Nanobody substitutions against archaeal Rpo6

The target is the archaeal DNA-directed RNA polymerase subunit Rpo6.

Target sequence: MHRTVVEKSKEGFEKPSKKISIGPPRLTKYEKARIVGARALQISMGAPILVKLPENIKDPVEIALYELEKGVLPITVRRKLPDGTYQDIPLKWLLEKSE

Starting nanobody, numbered sequentially along the chain: QVQLVETGGGLVQPGGSLRLSCTASGFSFSSAEMNWVRQAPGKGLEWLSGISGDSSDTYYADSVKGRFTISRDNAKNTLYLQMNSLQPDDTAVYFCAKLMVIIVDPDGSYPGPDYWGQGTQVTVSS

Predicted structure:
Amino acid sequence: MHRTVVEKSKEGFEKPSKKISIGPPRLTKYEKARIVGARALQISMGAPILVKLPENIKDPVEIALYELEKGVLPITVRRKLPDGTYQDIPLKWLLEKSE
Amino acid sequence: QVQLVETGGGLVQPGGSLRLSCTASGFSFSSAEMNWVRQAPGKGLEWLSGISGDSSDTYYADSVKGRFTISRDNAKNTLYLQMNSLQPDDTAVYFCAKLMVIIVDPDGSYPGPDYWGQGTQVTVSS
């Protein structure tokens, strides 16, 4: 999923659909740690790097962090409530606008 | 075994306040992101608020932002929810939870544990 966060039309074609109903509208520290840890393991086992790296980044955890920051990871975050309901949220929806 | 026990619910008039507590045992509370969720009569669960293990980040649903404050005391393994300006539509069973977050990529999924308590009833009625 991609998207502009700006609602441009009053009428619903494609509502910009950052309707995140479970959890905050950004990546939490826990989610970030889980993503970076899983990706770093893949990298340490030889997975191809998905971005061009700066010269000084060689550690798998740093590489994973860089990939996350560049928004290239093909990851969905599933947030699940205790009753079994859940929402699948494309990672890109959670990365926009965080400084 | 893992336990989460909520207390502090009760009957309150509109505009009033309550403070909920949740005592945790059986897991590493201080490293866990914790959450409050609620279930109003006849409805599904609604996520309200979350807090990082070290309390450095707090998160709120728009429906409660400004009225509810999440906090924790890791020395006592206790999570709190201060609820102010309560209205009748805040009536619900409130649950403290460690929610499951699953990381899904093309190669697989990476589930984490979840835990939740039995809940405490909050009733806001005039």

None of these binders was made or assayed, so all structures and outcomes are computed.

1. In the binder's CDR3, P111 hydrogen-bonds through its backbone to target R34. What does P111->E do?

Result: Computed binding goes down sharply, and the starting design remains the incumbent. The candidate cannot be placed reliably on the target. Proline's rigidity may hold the loop in shape, mattering more than a negative charge near R34.

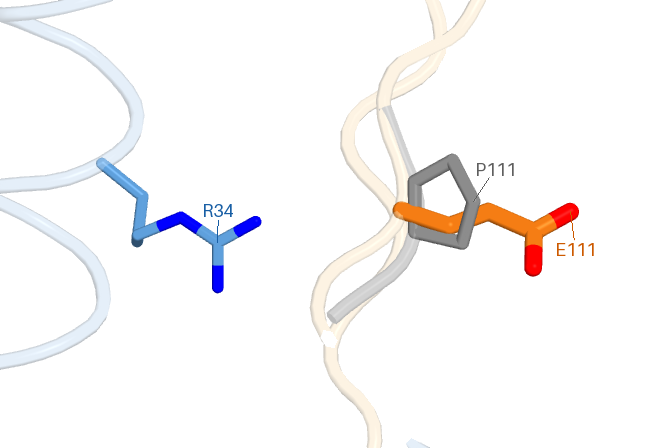
P111->E beside target R34, with the old side chain gray, the new one orange and target residues blue. Dashes in these pictures mark polar contacts in a single prediction; a bond that most other predictions lack is treated as absent in the text.

2. Binder G112, also in CDR3, only grazes target Y30 and R34. How does G112->D fare?

Result: It is expected to enhance affinity greatly, and this candidate becomes the incumbent. D112 rests against both residues, hydrogen-bonding to Y30 and forming a salt bridge with R34. These gains probably outweigh the loss of binder K98's hydrogen bond to Y30.

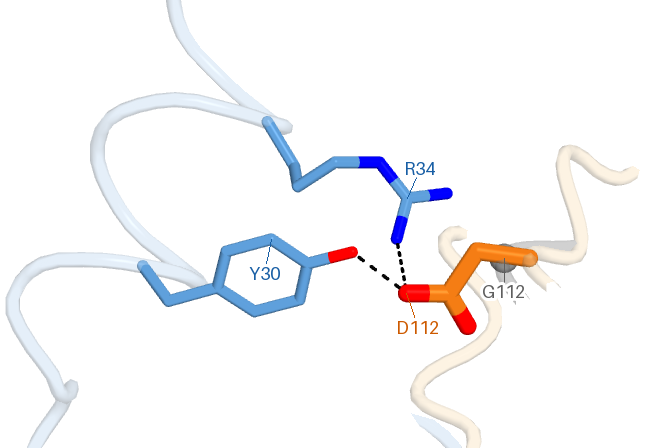
G112->D with target Y30 and R34.

3. CDR3 residue L99 lies against target L81 and P82. What follows from L99->D?

Result: The substitution is predicted to be very harmful. No dependable model of the complex emerges, but a charged carboxylate probably suits this nonpolar patch poorly.

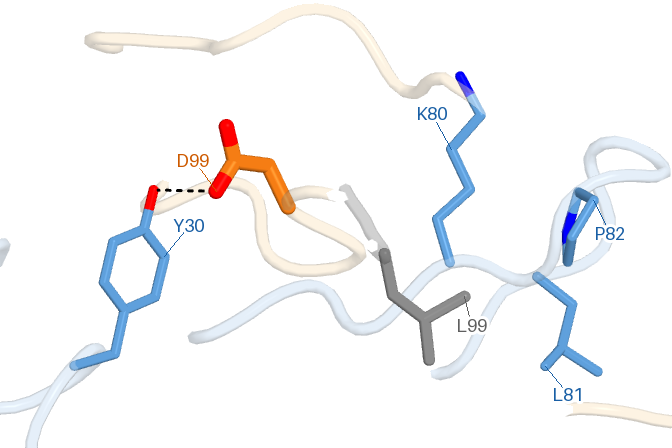
L99->D with target Y30, K80, L81 and P82.

4. V101 in CDR3 touches target Y30 and E31, and its backbone hydrogen-bonds to R34. What is the effect of V101->K?

Result: A large drop in affinity is expected, and the binding arrangement is uncertain. Although E31 offers an opposite charge, lysine may be too long for the space and repelled by R34.

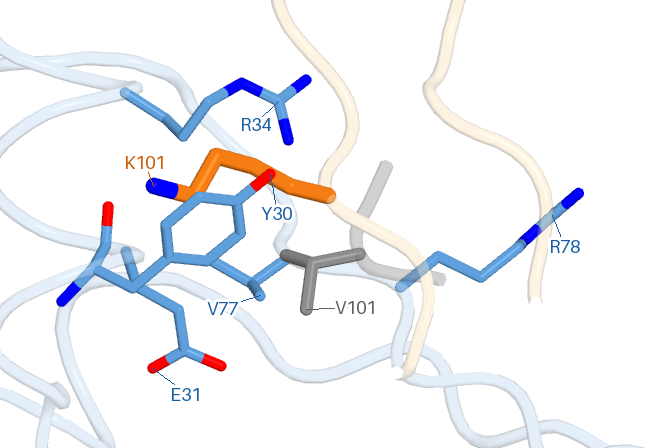
V101->K laid onto the earlier design's pose, with target Y30, E31, R34, V77 and R78.

5. CDR3's V104 contacts target strand residue T76, and their backbones share a hydrogen bond. How does V104->K compare?

Result: Computed binding goes up, and K104 joins D112 in the incumbent. Lysine keeps both T76 contacts and reaches target D88. That salt bridge apparently more than offsets the like charge of nearby target R78.

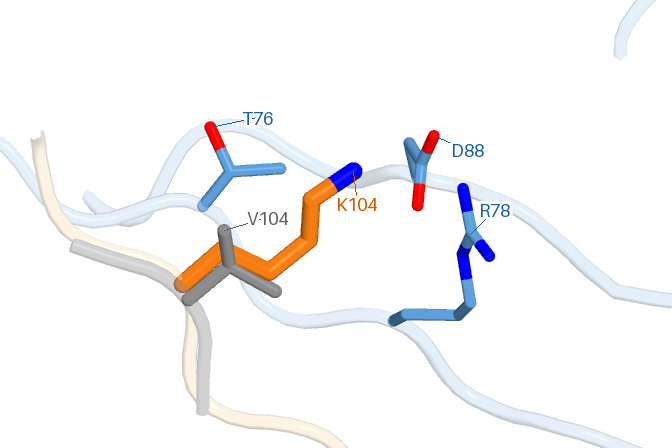
V104->K with target T76, R78 and D88.

6. The backbone of Y110, in CDR3, hydrogen-bonds to target R34. What happens with Y110->A?

Result: It is predicted to be strongly deleterious. The backbone bond survives, so that contact does not explain the loss. The ring may support the loop, and alanine cannot form the bond that Y110 makes to target Q42 in the starting design.

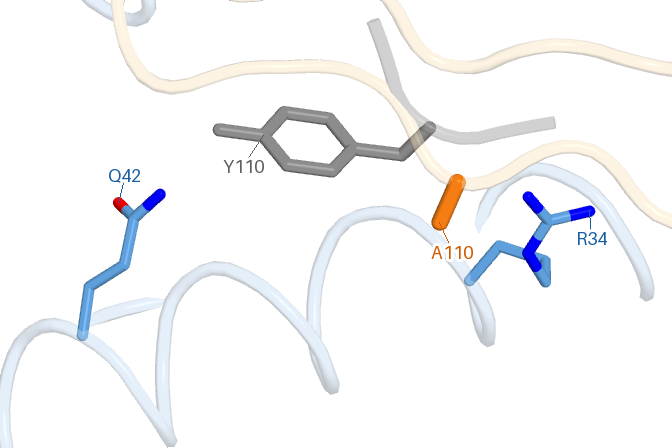
Y110->A with target R34 and Q42.

7. A97, at the base of CDR3, makes only glancing contact with target P82. What does A97->I bring?

Result: It is expected to reduce affinity substantially. Isoleucine presses on P82, but binder L45 and L99 both lose contact with that proline, suggesting that the added bulk displaces its neighbours.

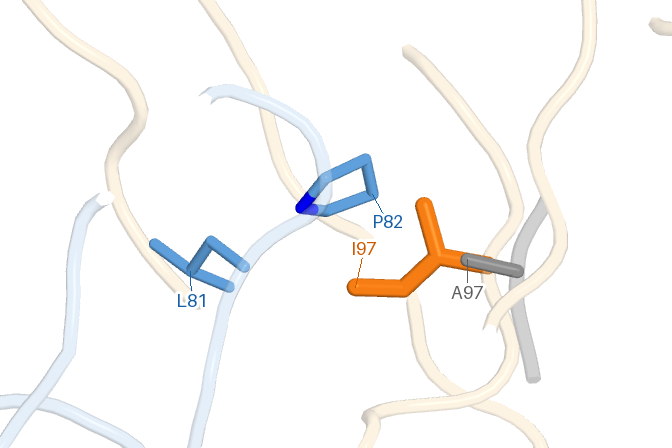
A97->I with target L81 and P82.

8. With K104 in place, binder L99 still touches target L81 and P82. How does L99->D fare in this background?

Result: Computed binding goes down steeply. Aspartate hydrogen-bonds to target Y30 and leaves the nonpolar pair, while K104 loses its salt bridge to target D88. The new bond seems poor compensation.

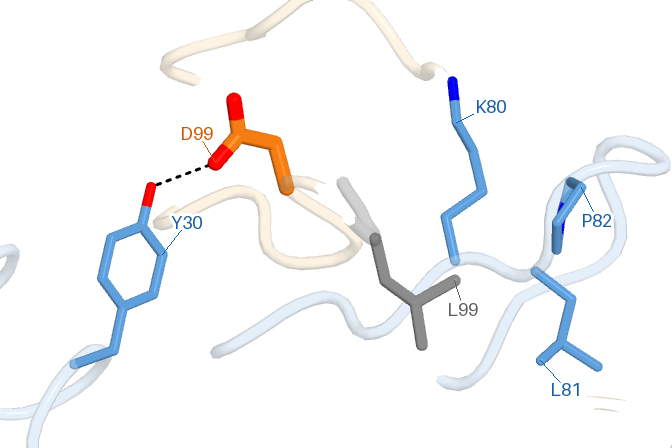
L99->D with target Y30, K80, L81 and P82.

9. In CDR1, E33 hydrogen-bonds to target T28 and lies against T28 and Y30. What comes of E33->T?

Result: This is predicted to be highly harmful. The candidate has no trustworthy pose, so the cause is unclear, though threonine may be too short to reproduce glutamate's contacts.

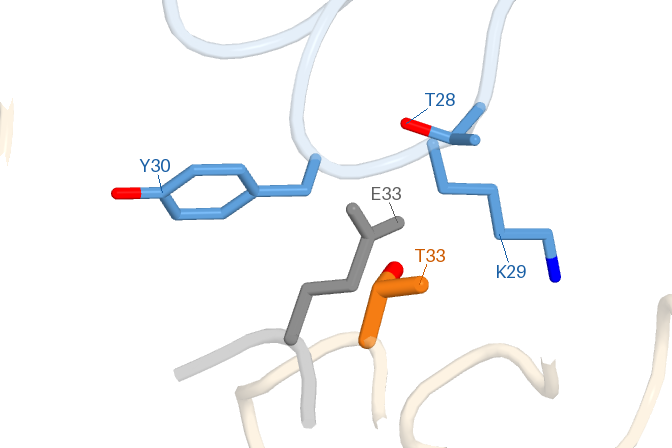
E33->T with target T28, K29 and Y30.

10. L99->A shortens the binder side chain that meets target L81 and P82. What is the outcome?

Result: Affinity is expected to fall markedly. Alanine makes no lasting target contact, and binder D112 no longer rests against target Y30. Since no charge is introduced, losing leucine's nonpolar contacts appears costly in itself.

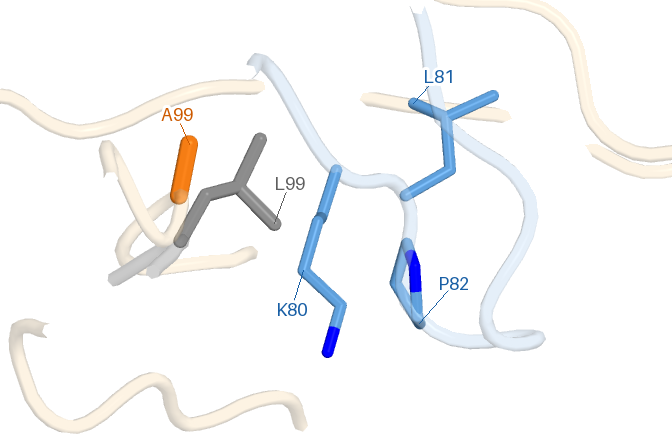
L99->A with target K80, L81 and P82.

11. E33->R reverses the charge of the binder residue touching target T28 and Y30. How does the candidate compare?

Result: Computed binding goes far down. Arginine finds no stable partner, and binder S52 and Y59 lose contacts with target K29. Taken with threonine, this suggests that the site needs glutamate's reach and its ability to accept hydrogen bonds.

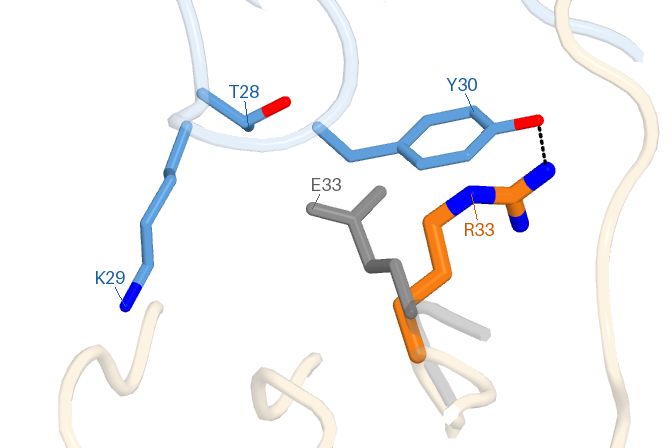
E33->R with target T28, K29 and Y30.

12. L99->Q puts an uncharged amide where the binder's leucine meets target L81 and P82. What happens?

Result: The change is predicted to be severely deleterious. Glutamine instead touches and hydrogen-bonds to target Y30, while binder D112 loses its packing against that ring. Roughly similar size evidently cannot replace nonpolar character.

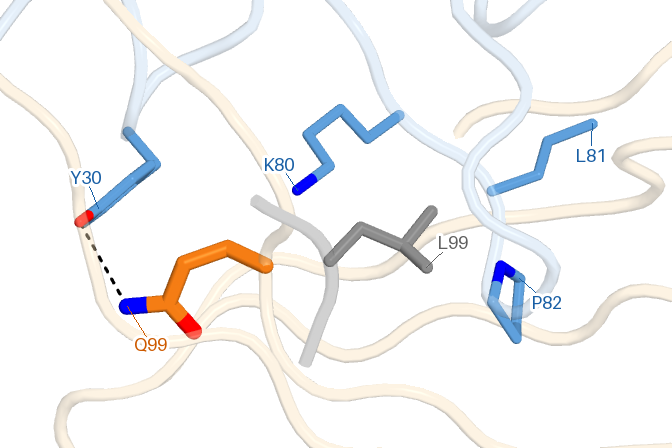
L99->Q with target Y30, K80, L81 and P82.

13. D107 in CDR3 has no consistent contact with the target. What does D107->Y do?

Result: It is predicted to be beneficial, and the incumbent now carries Y107 alongside K104 and D112. Tyrosine settles against Q42 on a target helix. The broad ring probably helps by extending the interface, though removing the charge could also contribute.

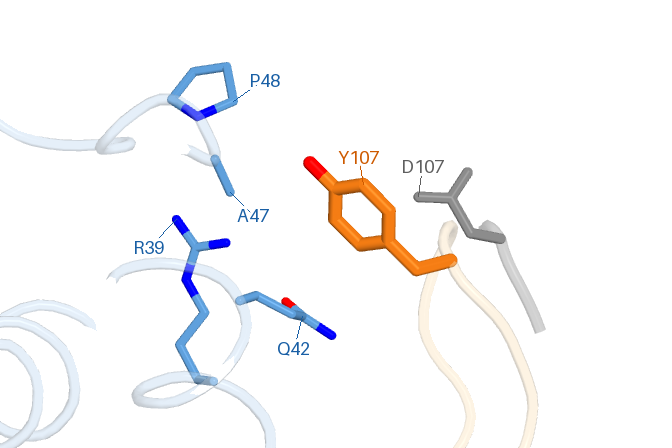
D107->Y with target R39, Q42, A47 and P48.

14. In this incumbent, binder L99 keeps its contacts with target L81 and P82. What does L99->D do here?

Result: Computed binding again goes down heavily. Aspartate trades that pair for contact and a hydrogen bond with target Y30. Even a new salt bridge from binder D114 to target K80 seems unable to make up for the missing leucine.

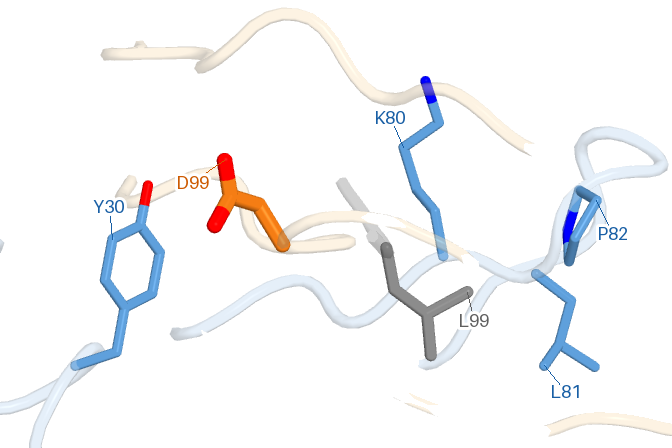
L99->D with target Y30, K80, L81 and P82.

15. M100 in CDR3 lies along target K80, their backbones hydrogen-bonded. How does M100->V fare?

Result: It is expected to reduce affinity greatly. Valine retains both interactions, so the contacts leave this unexplained. Its short, branched side chain may cover K80 less well than flexible methionine does.

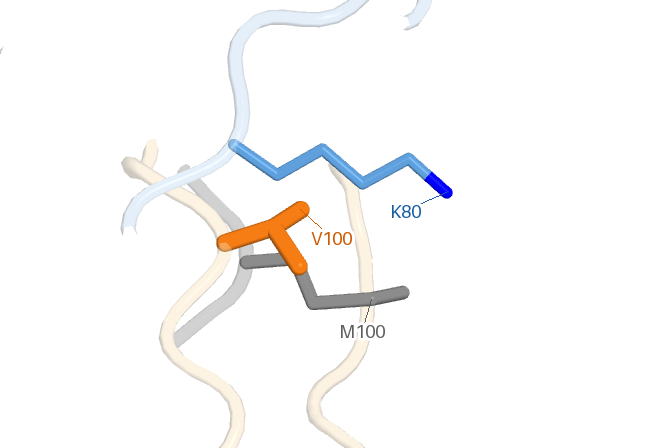
M100->V with target K80.

16. CDR3's I103 sits among target R34, I35 and V77, between helix and strand. What follows from I103->K?

Result: The substitution is predicted to be very harmful. Lysine keeps I35 but exchanges the other partners for target A38 and I75. These nonpolar surroundings probably accommodate a charge badly.

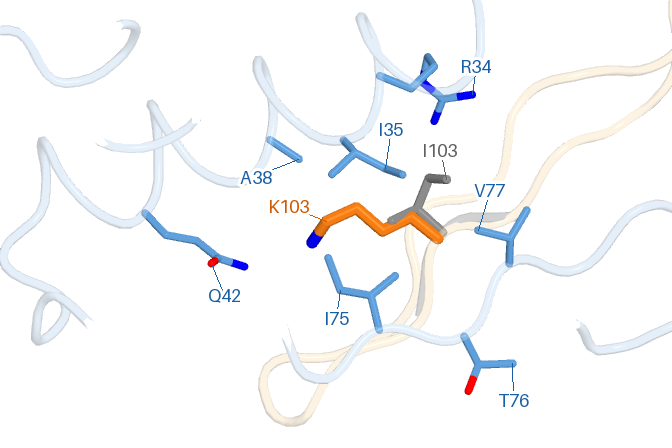
I103->K with target R34, I35, A38, I75 and V77.

17. L99->F places an aromatic ring where the binder's leucine contacts target L81 and P82. What is the effect?

Result: Computed binding goes down, though less steeply than with the other substitutions here. Phenylalanine keeps L81, but neither it nor binder L45 touches P82. Nonpolar character seems to preserve part of the fit, with leucine's shape needed for the rest.

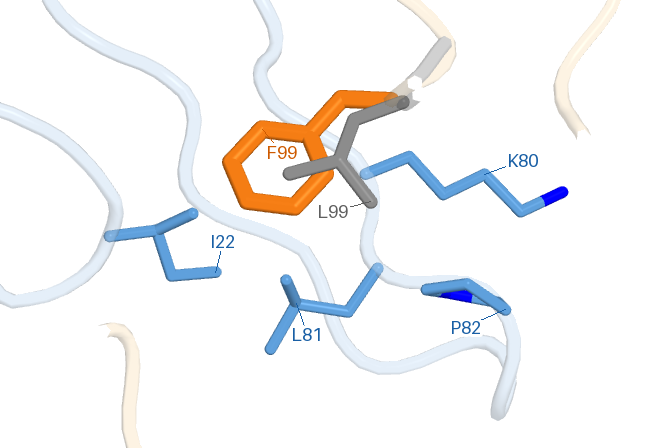
L99->F with target I22, K80, L81 and P82.

The best design overall is G112->D + V104->K + D107->Y. It has a confidently modelled interface and is predicted to bind far better than the start.

Final sequence: QVQLVETGGGLVQPGGSLRLSCTASGFSFSSAEMNWVRQAPGKGLEWLSGISGDSSDTYYADSVKGRFTISRDNAKNTLYLQMNSLQPDDTAVYFCAKLMVIIKDPYGSYPDPDYWGQGTQVTVSS

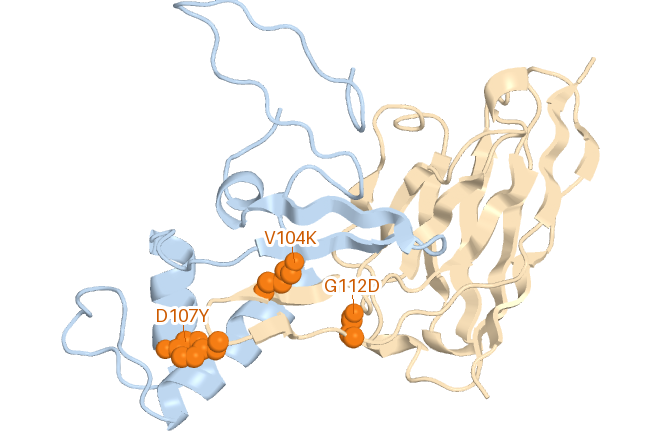
The final complex, with the target pale blue, the binder pale orange and side chains that differ from the start as orange spheres.

The predictions favor a CDR3 that pairs its backbone at positions 100, 102 and 104 with target K80, R78 and T76. Along that stretch they prefer closely fitting nonpolar side chains: leucine at 99 against target L81 and P82, methionine at 100, valine at 101 and isoleucine at 103. Charged residues are favored where they have specific partners: glutamate at 33 for target T28, lysine at 104 for D88, and aspartate at 112 for Y30 and R34. Tyrosine at 107 adds contact with target Q42, and binder Y110 and P111 are best kept, possibly for loop shape.

The predictions argue against lysine at 101 or 103, polar, small or aromatic replacements at 99, extra bulk at 97, valine at 100, and shortening or charge reversal at 33.